# Reading a minibinder interface on a Pseudomonas ANTAR protein

The surface covered by this binder is mostly helical, with nonpolar side chains lying among acidic ones. It belongs to an ANTAR domain-containing protein from Pseudomonas.

Target sequence: MSAERQGVYAEFFRIRSTAMLDHDLTVALLCRLNQNQSALGMALEELAIWAKRHEGGETYDVVMNHLQTLERNADFVAEAIVVLMADR

Starting minibinder, 89 residues: LEELRAYLRRVHAEAYPLLSDGDRKILVDFFNKQMNLVDLFEAKLAAQGAGTEGEREAERKTKEAVTAFIKQAFNARVNRRVQRAIAAQ

Predicted starting complex, target first:
């Protein structure tokens, strides 16, 4: 095999290895963002509970309604992460 | 994956008696969601079929990653509900 052909094969393998690294990095990033979103949701819930004790339930109800959207999206994100992990 | 299912059942069973009826419903819903994720992953693995030695090693590492991901999410949610129940006393 000529040196020129070997260089083409090495370039191909390097491109493939970069794509595999990008996939692993993407999955790790999504896991981190999912963890961040979960932590923020829990923090907001605690603040909403505090607000309920101090001003009644209106702010609590609004915050909990938005958190419902976060929970639905978190379910989708978790399924997507599992699918991405399976499709290595 | 049966070890992961057994783990989820055990943690669920340990937390359940500690919670109010309302929090028990929330826990059951979240437990079922985690069990559905395990089923989804198992179905994806079954669709791939038997593979090479390299593919089997990648599959093993993927099982470890999915297990850690599901355990972390479930444990965090369970601990939050138990802590909230204690704080409500």
């Amino acid at each position: 095999m000529s040196a020129e052909r070997q260089g083409v094969y090495a370039e191909f393998f390097r491109i493939r290895s970069t794509a595999m690294l990008d996939h692993d990095l993407t999955v790790a990033l999504l896991c981190r963002l999912n963890q961040n979103q979960s932590a923020l949701g829990m923090a907001l819930e605690e603040l909403a509970i505090w607000a309920k004790r101090h001003e009644g339930g209106e702010t609590y109800d609004v915050v909990m309604n938005h958190l419902q959207t976060l929970e639905r999206n978190a379910d989708f994100v978790a399924e997507a992460i599992v699918v991405l992990m399976a499709d290595r | 994956l049966e070890e992961l299912r057994a783990y989820l059942r055990r943690v669920h069973a340990e937390a359940y008696p500690l919670l109010s009826d309302g929090d028990r419903k929330i826990l059951v819903d979240f437990f079922n969601k985690q069990m559905n994720l395990v089923d989804l992953f198992e179905a994806k693995l079954a669709a791939q079929g038997a593979g090479t030695e390299g593919e089997r090693e990648a599959e093993r590492k993927t099982k470890e990653a999915v297990t850690a991901f599901i355990k972390q999410a479930f444990n965090a949610r369970v601990n939050r509900r138990v802590q909230r129940a204690i704080a409500a006393q």

The binder's second helix lies along target residues Asp75 to Asp87. Its third helix shares that stretch and reaches target Cys31, Met42 and Glu45. Every structure and every verdict on binding here is computed, not measured. Each round edits the parent, the best binder design so far, and is judged against it.

## 1. What does Val66Leu do?

Result: The variant is expected to be a much weaker binder. Binder Val66, on the third helix, rests against target Met85, but with leucine no reliable complex emerges. The larger side chain may not fit.

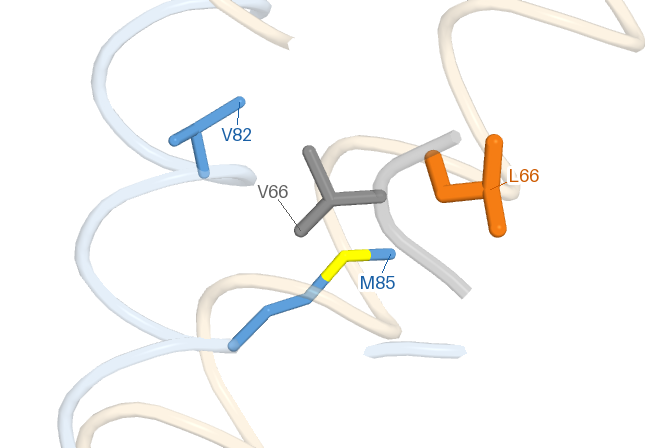
Val66Leu on the parent's pose, with the old side chain gray, the new one orange, and target Val82 and Met85 blue. The close-ups each come from a single predicted structure, whose polar contacts are dashed; the text goes by what most predictions agree on, which may be fewer bonds.

## 2. How does Lys44Asn fare?

Result: It is predicted to diminish binding sharply. Binder Lys44, on the second helix, forms a salt bridge with target Asp87. The variant cannot be placed with confidence, perhaps because asparagine lacks lysine's reach and charge.

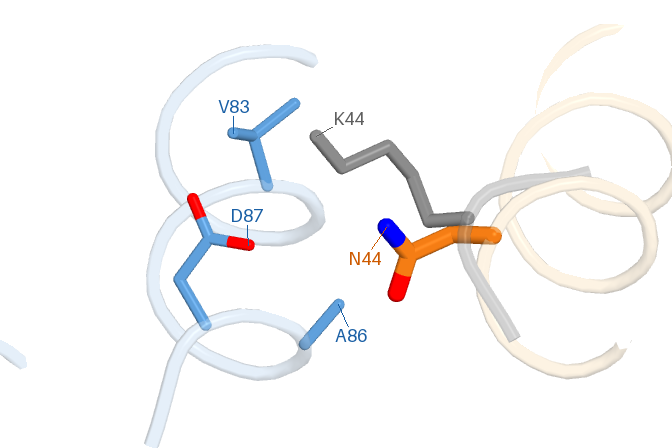
Lys44Asn on the parent's pose, with target Val83, Ala86 and Asp87.

## 3. What about Phe41Trp + Lys44Tyr?

Result: The pair is expected to reduce affinity greatly. Binder Phe41 lies against target Val82 and Ala86, a turn from the lysine. Its ring grows as the lysine's charge disappears, and either change could explain why no convincing pose remains.

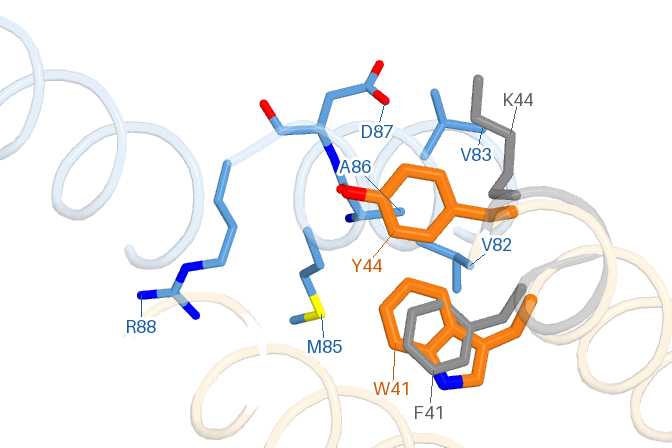
Phe41Trp + Lys44Tyr on the parent's pose, with target Val82, Ala86 and Asp87.

## 4. What follows from Lys61Trp + Arg81Tyr?

Result: This design is expected to be a far weaker binder. On the binder's third helix, Lys61 has no lasting target contact and Arg81 only grazes target Glu45. The variant has no dependable pose, which these contacts do not explain.

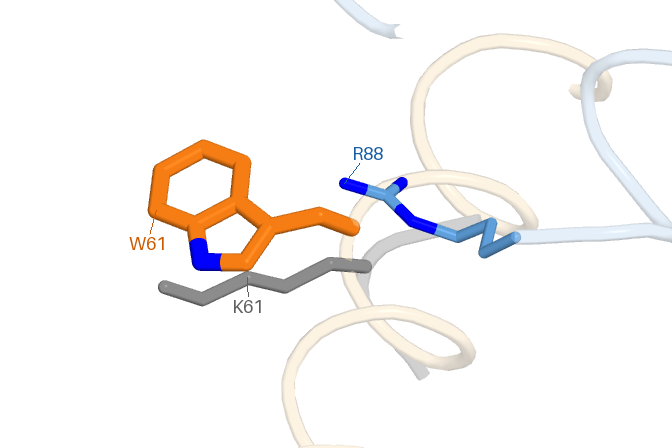
Lys61Trp on the parent's pose, with target Arg88.

## 5. How does Leu37Tyr compare?

Result: Tyrosine is predicted to diminish binding severely. Binder Leu37, on the second helix, nestles against target Ala78 and Glu79. The variant's placement is uncertain, possibly because a rigid phenol ring is too bulky here.

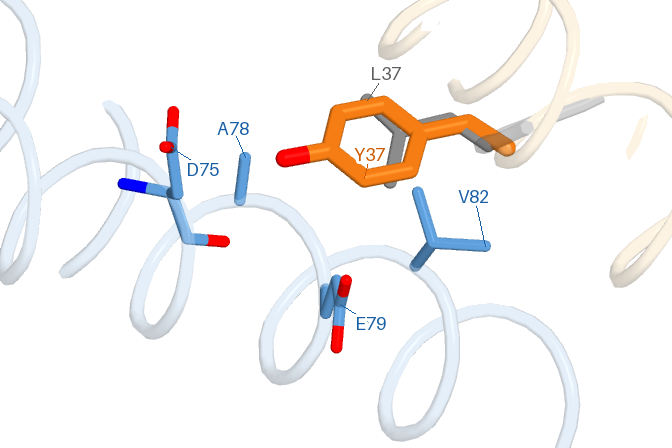
Leu37Tyr on the parent's pose, with target Asp75, Ala78, Glu79 and Val82.

## 6. What does Thr62Ala + Arg80Gln do?

Result: The pair is predicted to boost binding greatly, and this variant becomes the parent. On the binder's third helix, Ala62 only brushes target Met85, where threonine packs. Binder Gln80 keeps arginine's contact with target Met42 and adds hydrogen bonds to target Glu45 and Glu46, whose carboxylates suit an amide donor.

Elsewhere, binder Leu40 gains target Val82 and Val83, and binder Phe41 gains target Met85. The smaller alanine may let the helices settle closer, but neither edit is tested alone.

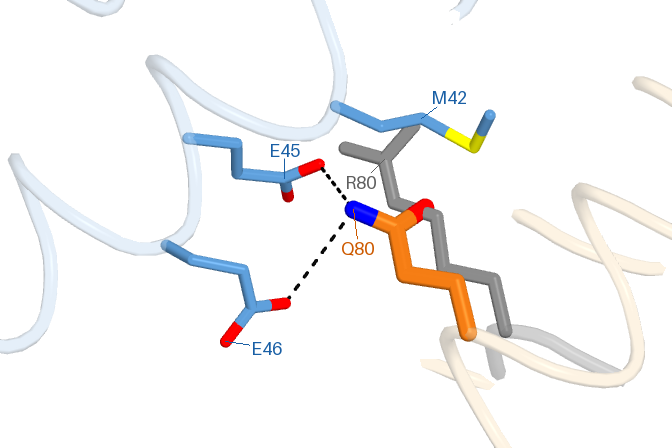
Arg80Gln with target Met42, Glu45 and Glu46.

## 7. What comes of Lys44Gln + Glu55Asp?

Result: These edits are expected to reduce affinity steeply. In this parent, binder Lys44 lies against target Val83 and Ala86, while binder Glu55, on the third helix, has no steady partner. No reliable complex is found. Lysine's long hydrocarbon stem may matter, though the two effects cannot be separated.

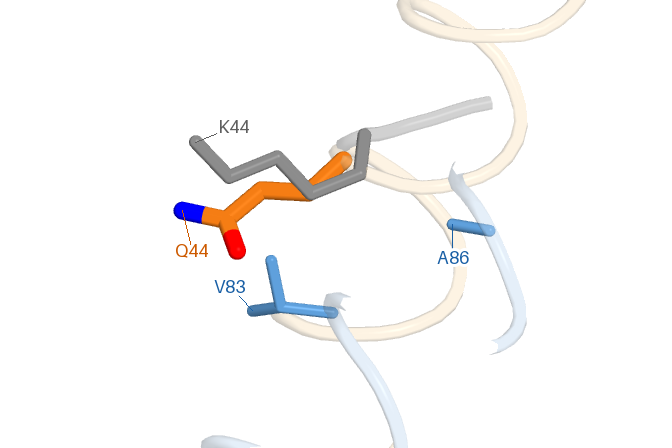
Lys44Gln on the parent's pose, with target Val83 and Ala86.

## 8. How does Lys44Asn + Arg81Glu fare?

Result: A much weaker binder is expected. The edits shorten the lysine that meets target Val83 and Ala86, and reverse the charge that pairs with target Glu45. The pose is unresolved. Repulsion may contribute, but Lys44Asn alone is already damaging in round 2.

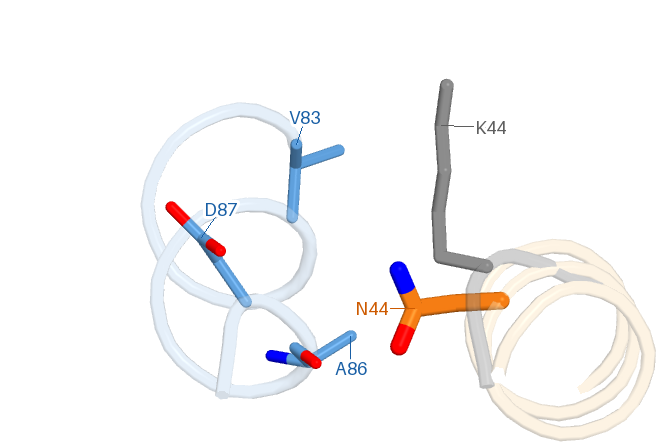
Lys44Asn on the parent's pose, with target Val83, Ala86 and Asp87.

## 9. What about Ile26Arg?

Result: The edit is predicted to diminish binding drastically. Binder Ile26, on the second helix, has no persistent target contact, so contacts cannot explain why the variant lacks a credible pose. A charge here might disturb the binder's own fold.

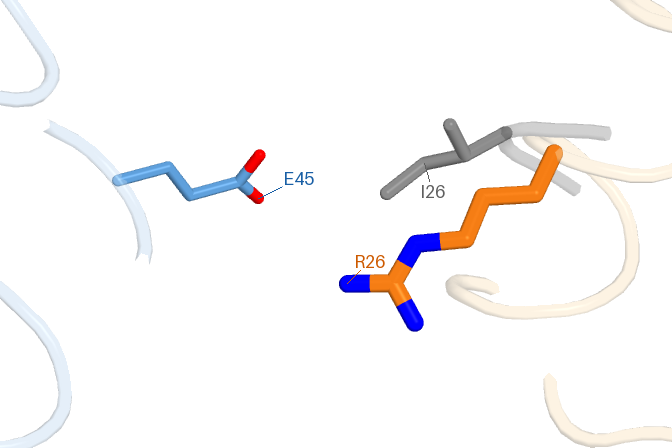
Ile26Arg on the parent's pose, with target Glu45.

## 10. What does Val28Thr do?

Result: Predicted affinity is essentially unchanged, and the parent stays. Neither residue steadily touches the target from this second-helix position, and threonine is close to valine in shape.

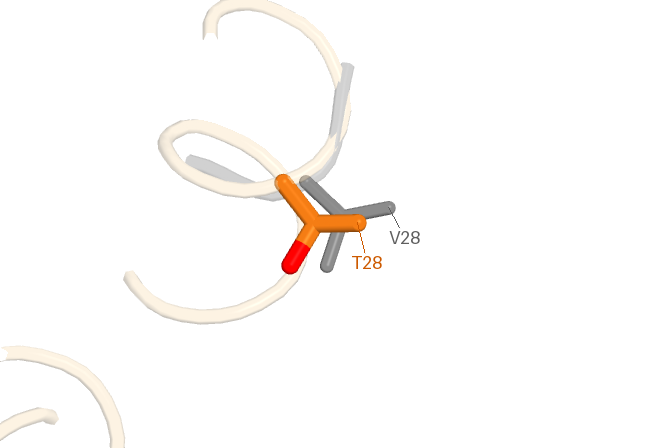
Val28Thr, with no target residue near enough to draw.

## 11. How does Arg81Leu compare?

Result: It is expected to enhance affinity, and the edit is carried forward. Leucine gives up the salt bridge to target Glu45 and finds no steady partner. Meanwhile, binder Arg77 gains packing against target Met42, and binder Phe69 loses target Asn34. Removing a neighboring positive charge may help Arg77 settle, although the contacts leave the cause open.

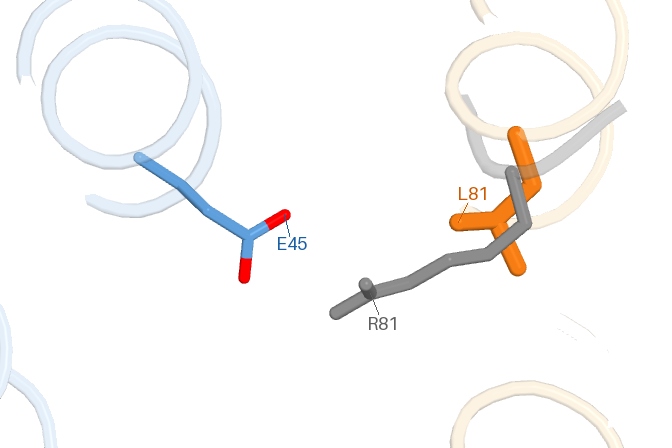
Arg81Leu with target Glu45.

## 12. What follows from Phe41Leu + Ala65Pro?

Result: Together they are predicted to diminish binding heavily. Binder Phe41 covers target Val82, Met85 and Ala86, whereas leucine only skims Val82 and Ala86. Binder Ala65 rests on target Met85, which proline hardly touches. Binder Lys44 and Leu45 also lose target Val83 and Ala86, respectively. Both the missing ring and a proline strain in the third helix are plausible causes.

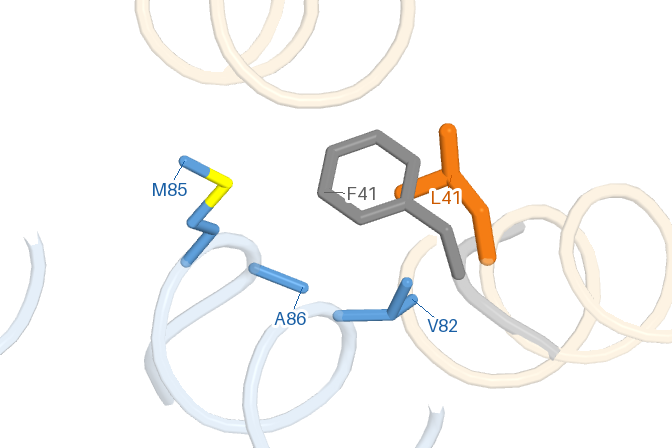
Phe41Leu with target Val82, Met85 and Ala86.

## 13. What comes of Ala62Val + Phe69Met?

Result: The variant is expected to be a far weaker binder. Valine presses on target Asp24 and Met85, where alanine merely brushes Met85. Methionine, also on the third helix, keeps the ring's contacts with target Cys31, Ala78 and Ile81 but trades Val82 and Met85 for Asn34 and Gln35.

The binder shifts, also picking up target Ala28, while its Lys33 loses a salt bridge to target Glu71 and its Leu40 leaves target Glu79 and Val83. The new contacts apparently do not replace the old fit.

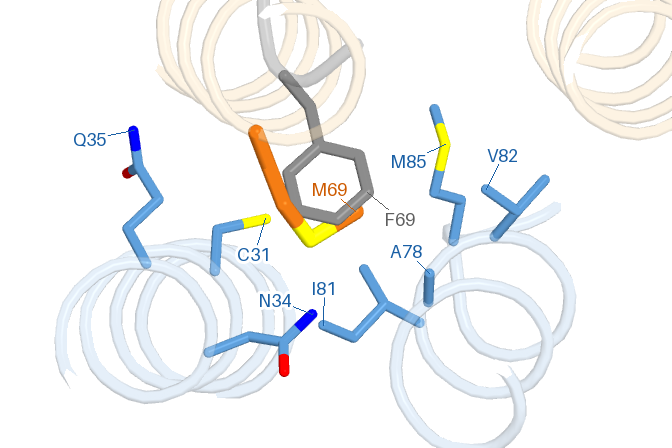
Phe69Met with target Cys31, Asn34, Gln35, Ala78, Ile81, Val82 and Met85.

## 14. How does Ala65Tyr + Phe69Tyr fare?

Result: Binding is predicted to stay about level, so the parent is retained. Binder Tyr65 meets target Met85, as alanine does. Binder Tyr69 keeps target Cys31, Ile81 and Met85, loses Ala78 and Val82, and hydrogen-bonds to Asn34. The polar gain may offset the lost packing.

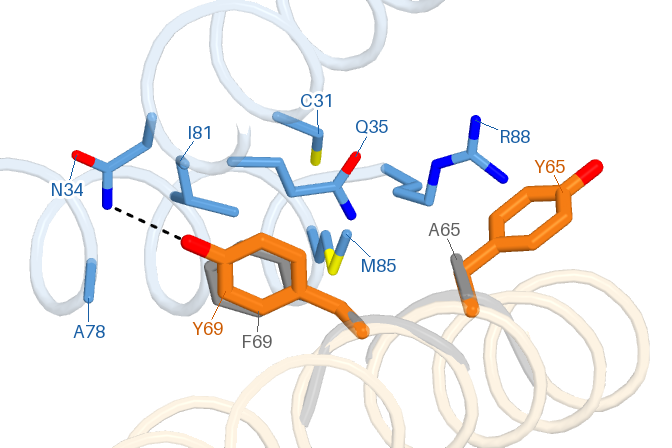
Ala65Tyr + Phe69Tyr with target Cys31, Asn34, Ile81 and Met85.

## 15. What does Leu40Tyr do?

Result: This edit is expected to reduce affinity greatly. Leucine spans target Glu79, Val82 and Val83, while tyrosine holds only Val83. Binder Lys33 loses its bridge to target Glu71 and its packing on Asp75, and binder Leu37 loses target Ala78. The ring may pry the second helix away, a cost that a new bridge from binder Arg84 to target Glu71 does not cover.

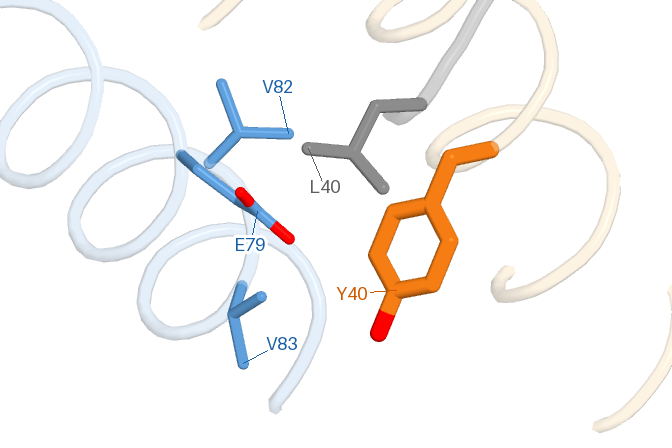
Leu40Tyr with target Glu79, Val82 and Val83.

## 16. What about Arg77His?

Result: Histidine is predicted to diminish binding sharply. Binder Arg77, on the third helix, lies against target Met42 and pairs with target Glu45. The variant has no trustworthy pose, and a shorter, mostly neutral histidine probably cannot do both jobs.

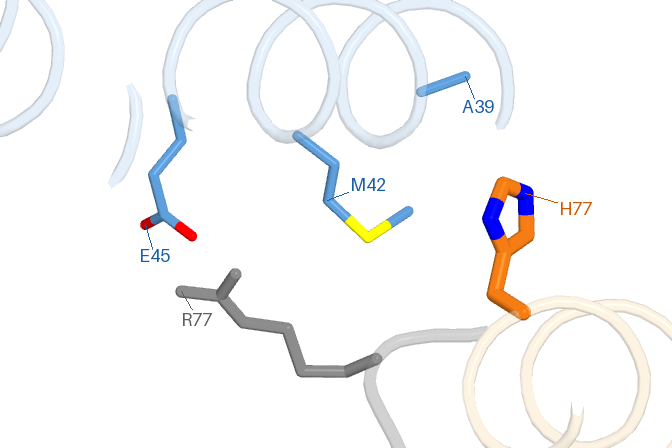
Arg77His on the parent's pose, with target Ala39, Met42 and Glu45.

## What does this target want?

The best design comes from round 11. It carries Thr62Ala + Arg80Gln + Arg81Leu and is expected to be a much stronger binder than the start.

Final sequence: LEELRAYLRRVHAEAYPLLSDGDRKILVDFFNKQMNLVDLFEAKLAAQGAGTEGEREAERKAKEAVTAFIKQAFNARVNQLVQRAIAAQ

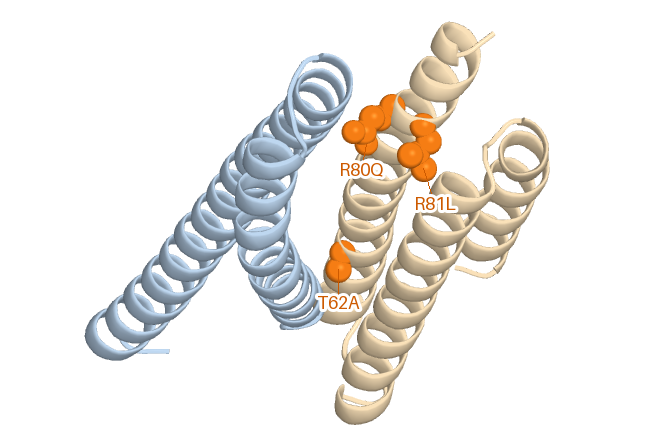
The final complex, with the target pale blue, the binder pale orange, and side chains that differ from the start as orange spheres.

The predictions favor closely fitted nonpolar side chains over target Ala78 to Ala86: binder Leu37, Leu40, Phe41 and Val66, with an aromatic ring at position 69 and a long lysine at 44. Around target Met42, Glu45 and Glu46, they favor side chains that both pack and make polar bonds, namely binder Arg77 and Gln80, the latter tested only alongside a small Ala62. At binder position 81, leucine is preferred even though arginine offers a salt bridge.

The predictions disfavor extra bulk at binder positions 37, 40 and 66, shorter side chains at 44 and 77, and arginine at 26. Proline at 65, valine at 62 and loss of the ring at 41 or 69 also look risky, though that evidence comes only from paired edits.